The target is the S1 motif domain of polyribonucleotide nucleotidyltransferase from Bdellovibrio bacteriovorus.

Target sequence: GKTYKGRIVKIAEFGAFVEILPNTQGLLHISEISNERVRAVSDVLKEGEIIDVKVLEVDRSGRVKLSRK

Starting minibinder: SFYREKLDRLIEKILWIVWELIQKGSPDELFSEENLNKLIDMLSTEEAVDIVEKVLEKRGLTIDEAEDIYDNDEEEFIEFMKDGIEEVIKRQQ

This is the structural model for those sequences.
């Protein structure tokens, strides 16, 4: 649901881990970065960058899946 | 397909635990930062499906069973991930 401001803490080819609250991180998968195809995460995101993300789900272990679409 | 969607979901769960292990550290030699980064890199490629399917086959697990282990027995899921790291190392030799 809700939109959060998140700070990118780790970039890799799969996507990024984004800090949305103190001690709370979510996974922004490459497929969720844009409605257009993204060839490389580093082309569109940078470590330390603040982005707007939505929470898609929280699994039973409290791990958060994010989207920027 | 539902199968591919389930497999992608399992891969995302693996990536989460890898990230947690990188942040927390692990005394296990297979979970060195170097090996964990290799696993992330390989799981970000087209080889990800093949690696995960091979480890599932080795352990005799379906995707649903692996997800149940993830939810209910993290220690066993971590052992599953060690097989994943071993497969990554094997492919890089």
């Amino acid at each position: 649901g809700k939109t959060y401001k998140g700070r990118i803490v780790k970039i890799a080819e799969f996507g990024a881990f984004v800090e949305i609250l103190p001690n709370t991180q979510g996974l922004l998968h490459i497929s969720e970065i844009s409605n257009e195809r993204v060839r490389a995460v580093s082309d569109v995101l940078k470590e330390g960058e603040i982005i707007d993300v939505k929470v898609l789900e929280v699994d039973r272990s409290g791990r958060v899946k994010l989207s920027r679409k | 397909s539902f199968y591919r969607e389930k497999l992608d979901r399992l891969i995302e769960k693996i990536l989460w635990i890898v990230w947690e292990l990188i942040q927390k550290g692990s005394p296990d030699e297979l979970f060195s930062e170097e090996n964990l980064n290799k696993l992330i890199d390989m799981l970000s490629t087209e080889e990800a499906v093949d690696i995960v399917e091979k480890v599932l086959e080795k352990r005799g697990l379906t995707i649903d069973e692996a997800e149940d282990i993830y939810d209910n027995d993290e220690e066993e899921f971590i052992e599953f991930m060690k097989d994943g790291i071993e497969e990554v190392i094997k492919r890089q030799q």

All structures and binding changes described here are computed predictions, not laboratory measurements.

## Trial 1: Position 12

Binder Glu12, in helix 1, mutates to Met. Its contacts are unknown, since the starting design has no reliable placement on the target. The mutation is predicted to diminish binding, so the start remains the working design. The mutant cannot be placed either, leaving the loss unexplained.

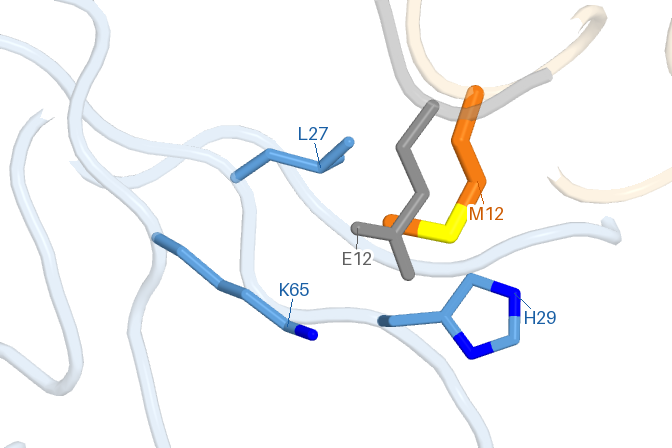
Glu12 to Met, with the old side chain gray, the new one orange, and target Leu27, His29 and Lys65 blue. Throughout, dashed lines are the polar contacts of just the one model drawn; the text goes by what most predictions agree on, which may be fewer bonds.

## Trial 2: Position 20

Binder Glu20, also without known partners, mutates to Asp. Predicted binding is essentially unchanged, and Glu stays. Shortening this helix 1 acid leaves the placement uncertain.

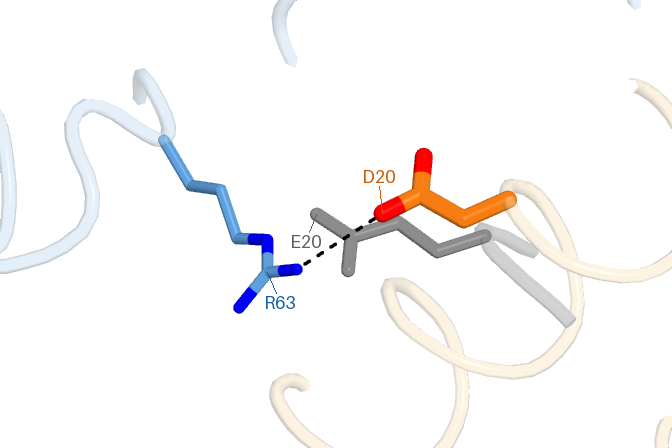
Glu20 to Asp, with target Arg63.

## Trial 3: Positions 9 and 16

Arg9 to Asp and Trp16 to Met alter two more helix 1 residues with undefined contacts. Together they are predicted to boost binding, and both enter the working design.

The binder now has a credible pose. Its Asp9 forms a salt bridge with target Lys65, while its Met16 rests against target Leu27, Arg63 and Lys65. An acid probably suits this basic patch better than Arg, and flexible Met may fit more easily than Trp, though neither mutation is tested alone.

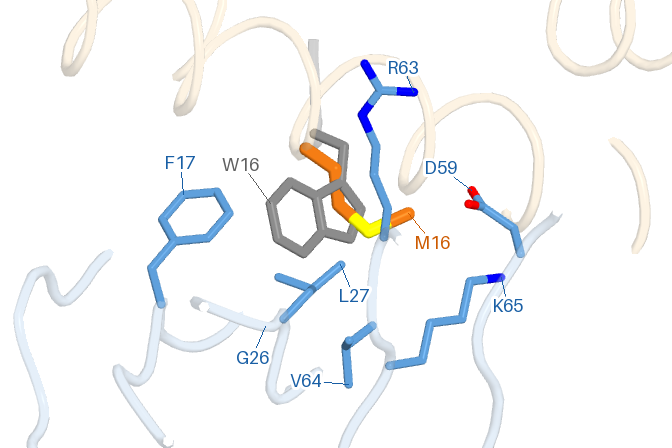
Trp16 to Met, with target residues including Leu27, Arg63 and Lys65.

## Trial 4: Positions 12 and 15

Glu12 to Trp accompanies Leu15 to Tyr. The Glu touches target Leu27 and His29 and pairs with Lys65, while the Leu meets target Phe14. The combination is predicted to diminish binding sharply and is dropped. No dependable pose remains, perhaps because the larger rings crowd the interface.

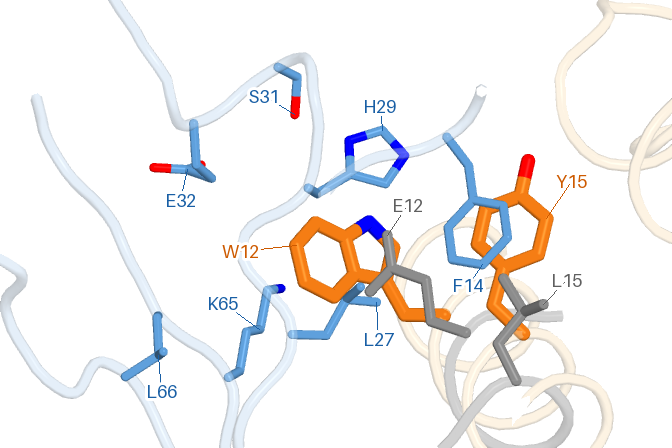
Glu12 to Trp and Leu15 to Tyr, with target residues including Phe14, Leu27, His29 and Lys65.

## Trial 5: Positions 12 and 70

Glu12 to Phe, beside target Leu27, His29 and Lys65, comes with Tyr70 to Gln. That helix 4 Tyr hydrogen-bonds to target Asp59 and Arg63. Predicted binding is greatly diminished, and neither mutation is kept. The placement becomes uncertain, which could reflect another ring at binder position 12, the missing Tyr, or both.

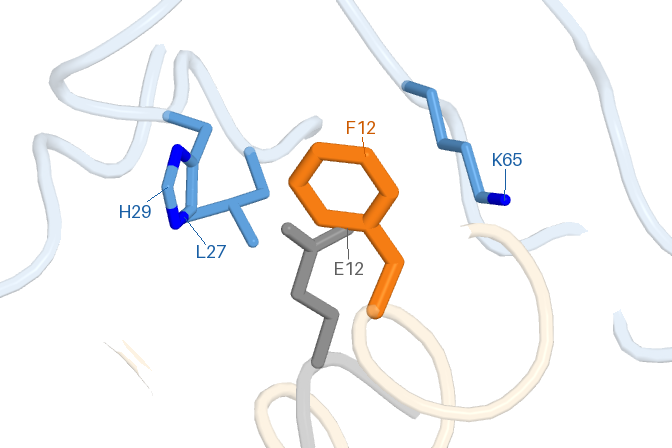
Glu12 to Phe, with target Leu27, His29 and Lys65.

## Trial 6: Position 19

Trp19 to Gln replaces a helix 1 ring that covers target Val9, Lys10 and Phe17 and hydrogen-bonds to Gln25. This alone is predicted to diminish binding severely, so Trp stays. The mutant has no clear pose. Gln can form hydrogen bonds, but presumably cannot replace the indole's broad surface against the target's strands.

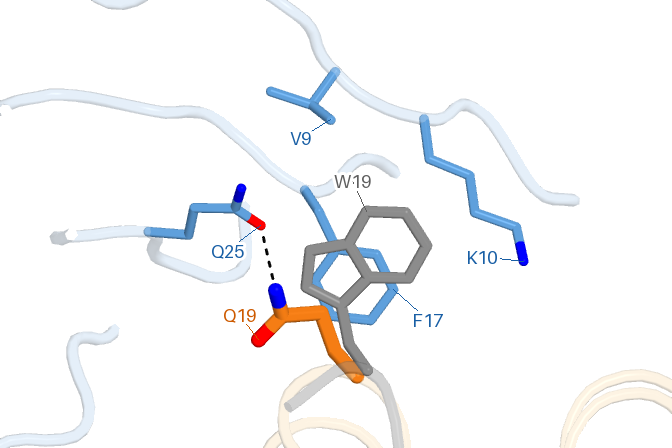
Trp19 to Gln, with target Val9, Lys10, Phe17 and Gln25.

## Trial 7: Positions 12 and 15

Glu12 to Met is paired with Leu15 to Gln. The Glu contacts target Leu27, His29 and Lys65, and the Leu contacts target Phe14. A boost in binding is predicted, and the working design takes both.

Binder Met12 gives up the salt bridge but still meets target Leu27 and His29, and the new Gln stays against target Phe14. Elsewhere, binder Tyr70 gains packing against target Ser61 and Arg63. Since Met12 fares poorly in the starting design, either its effect depends on its neighbours or the Gln supplies the gain.

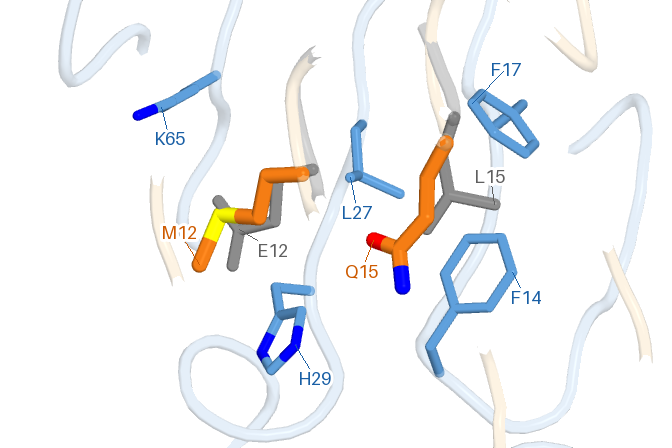
Glu12 to Met and Leu15 to Gln, with target Phe14, Phe17, Leu27, His29 and Lys65.

## Trial 8: Positions 20 and 43

Glu20 to Ile comes with Leu43 to His. The Glu forms a salt bridge with target Arg63, while the Leu, in helix 2, grazes target Phe14. The pair is predicted to diminish binding greatly and is discarded. The binder loses its defined pose, plausibly through the missing charge pair, although the His may contribute.

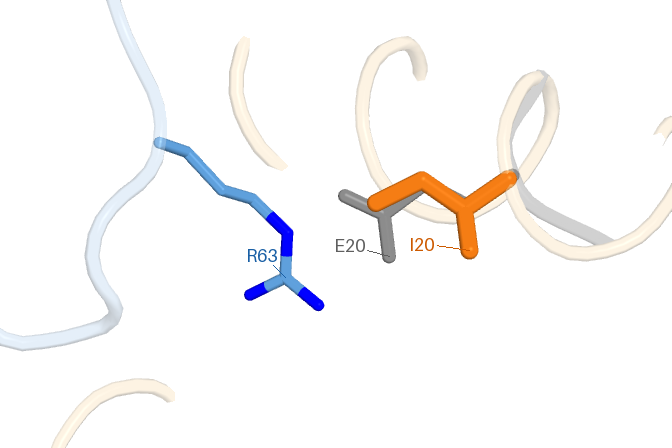
Glu20 to Ile, with target Arg63 and the variant overlaid on the earlier design's pose.

## Trial 9: Position 70

Tyr70 to Asp changes a residue that lies against target Asp59, Ser61 and Arg63, hydrogen-bonding to the two charged ones. Binding is predicted to diminish, and Tyr is retained. The new Asp forms a salt bridge with target Arg63 and nearby contacts rearrange, apparently without making up for the ring.

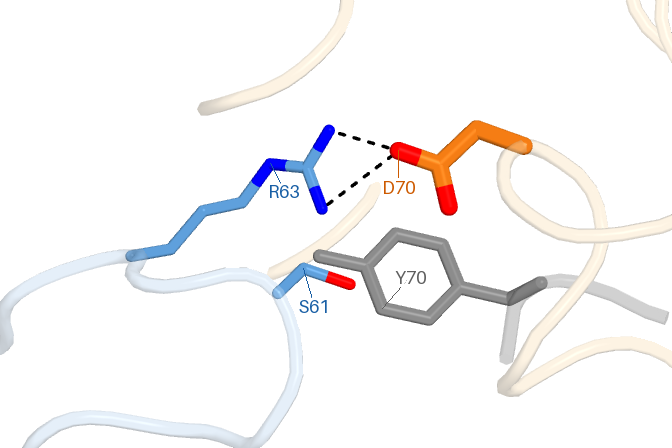
Tyr70 to Asp, with target Ser61 and Arg63 and the old binder overlaid on the new pose.

## Trial 10: Position 71

Binder Asp71, which touches target Arg60 from helix 4, mutates to Tyr. This is predicted to boost binding and joins the working design. The ring spans target Asp59, Arg60 and Ser61, so wider coverage of this loop is the likely benefit.

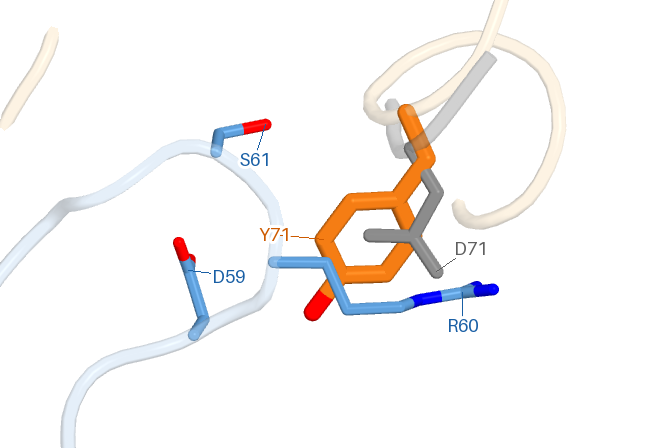
Asp71 to Tyr, with target Asp59, Arg60 and Ser61.

## Trial 11: Position 71

Tyr71 to Leu exchanges the ring on target Asp59, Arg60 and Ser61 for a branched side chain. The prediction is diminished binding, so Tyr remains. Like Asp, Leu reaches only target Arg60, suggesting that reach matters more here than hydrophobicity alone.

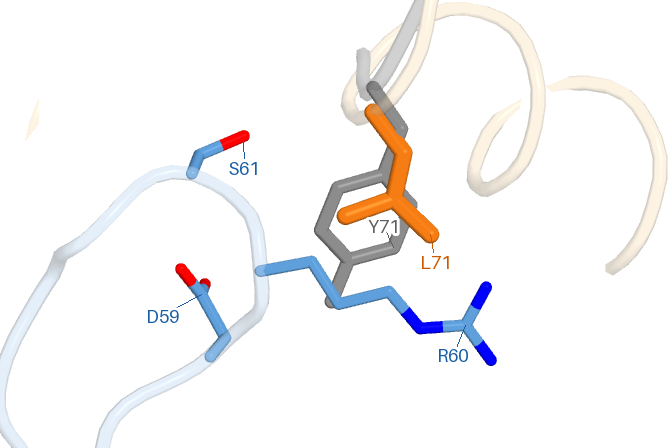
Tyr71 to Leu, with target Asp59, Arg60 and Ser61.

## Trial 12: Position 40

Binder Ile40, in helix 2 against target Phe14, mutates to Met. Predicted binding gets a boost, and the mutation is carried forward. Met touches both Phe14 and Phe17 of the target, probably because its longer, flexible chain can extend to the second ring.

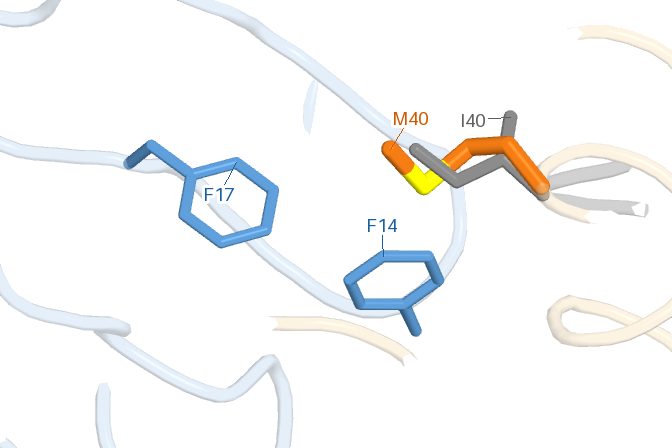
Ile40 to Met, with target Phe14 and Phe17.

## Trial 13: Position 74

Glu74 to Trp alters a helix 5 residue that just brushes target Arg63. It is predicted to diminish binding and is set aside. Trp makes similarly marginal contact, while binder Lys13 trades proximity to target Lys65 for a salt bridge with target Asp59. These contacts do not explain the loss.

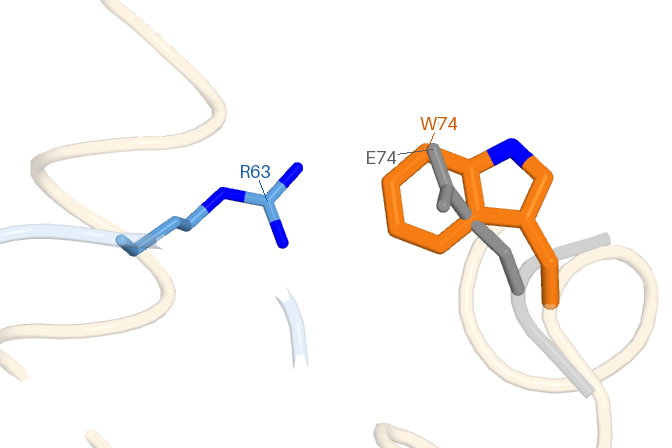
Glu74 to Trp, with target Arg63.

## Trial 14: Position 70

Binder Tyr70, still against target Asp59, Ser61 and Arg63, mutates to Ile. Binding is predicted to diminish steeply, and the working design keeps Tyr. No trustworthy pose emerges. Ile offers neither a ring nor a polar group, which may be why it costs more than Asp.

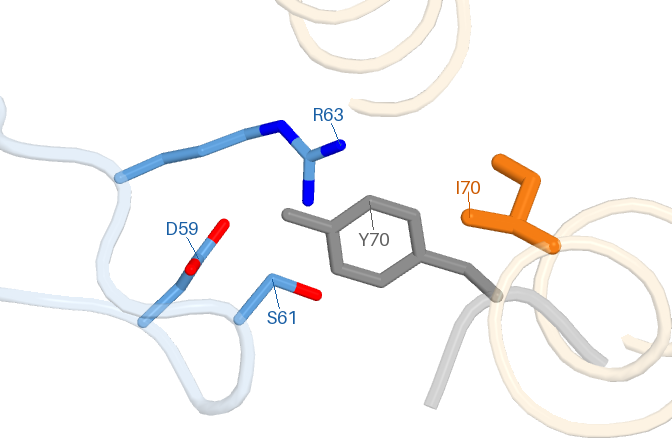
Tyr70 to Ile, with target Asp59, Ser61 and Arg63.

## Trial 15: Positions 17 and 71

Ile17 to Leu accompanies Tyr71 to Asp. The Ile, in helix 1, leans on target Arg63, and the Tyr covers target Asp59 through Ser61. Together the mutations are predicted to diminish binding markedly, and both are dropped.

The Leu scarcely reaches target Arg63, the Asp meets only target Arg60, and binder Tyr70 and Ser44 lose packing contacts. Undoing trial 10 probably explains part of the decline, and the Leu may add to it.

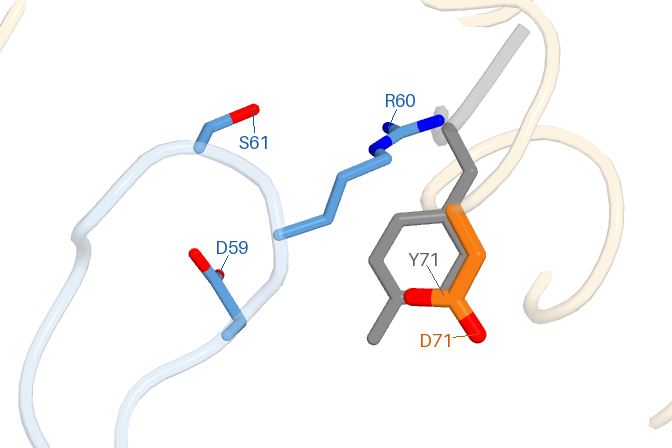
Tyr71 to Asp, with target Asp59, Arg60 and Ser61.

## Trial 16: Positions 15 and 71

Gln15 to His and Tyr71 to Ile replace residues touching target Phe14 and target Asp59 through Ser61, respectively. Greatly diminished binding is predicted, and neither is adopted. The binder can no longer be placed reliably. Losing the Tyr is a likely contributor, but its effect cannot be separated from that of the His.

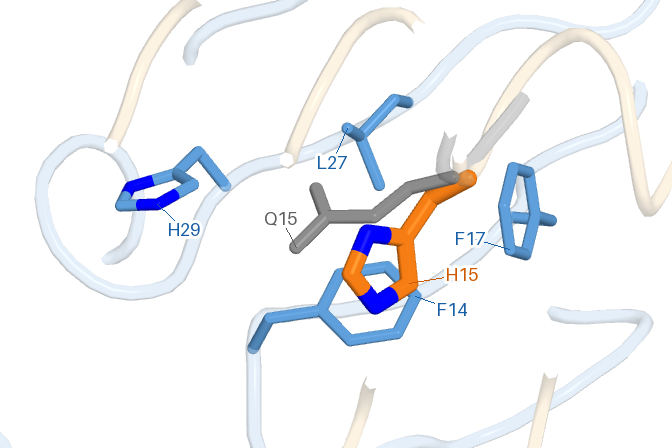
Gln15 to His, with target Phe14, Phe17, Leu27 and His29.

## The resulting design

The best design is the one from trial 12, predicted to bind far better than the start. It carries Arg9 to Asp, Glu12 to Met, Leu15 to Gln, Trp16 to Met, Ile40 to Met and Asp71 to Tyr.

Final sequence: SFYREKLDDLIMKIQMIVWELIQKGSPDELFSEENLNKLMDMLSTEEAVDIVEKVLEKRGLTIDEAEDIYYNDEEEFIEFMKDGIEEVIKRQQ

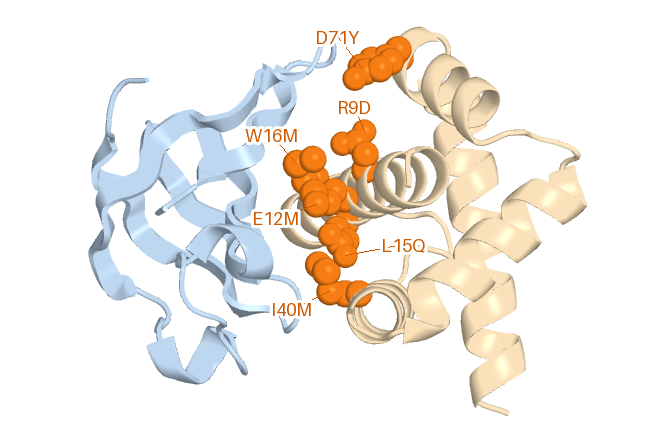
The final complex, with the target pale blue, the binder pale orange, and side chains that differ from the start as orange spheres.

## What the predictions favor

Single mutations give the firmest guidance. They favor binder Trp19 over target Lys10 and Phe17, hydrogen-bonded to Gln25, and a flexible hydrophobic Met40 against target Phe14 and Phe17. They also favor Tyr at binder positions 70 and 71, the first for packing and hydrogen bonds with target Asp59 and Arg63, the second for covering the target's Arg60 loop.

Paired mutations support the rest of helix 1 more tentatively: acids at binder positions 9 and 20 facing target Lys65 and Arg63, Met at 12 and 16 around target Leu27, and Gln at 15 beside target Phe14.

The predictions argue against smaller, nonaromatic side chains at binder positions 19, 70 and 71, and against Trp at the peripheral position 74. Rings at binder positions 12 and 15 also look best avoided, although each is seen only alongside another mutation.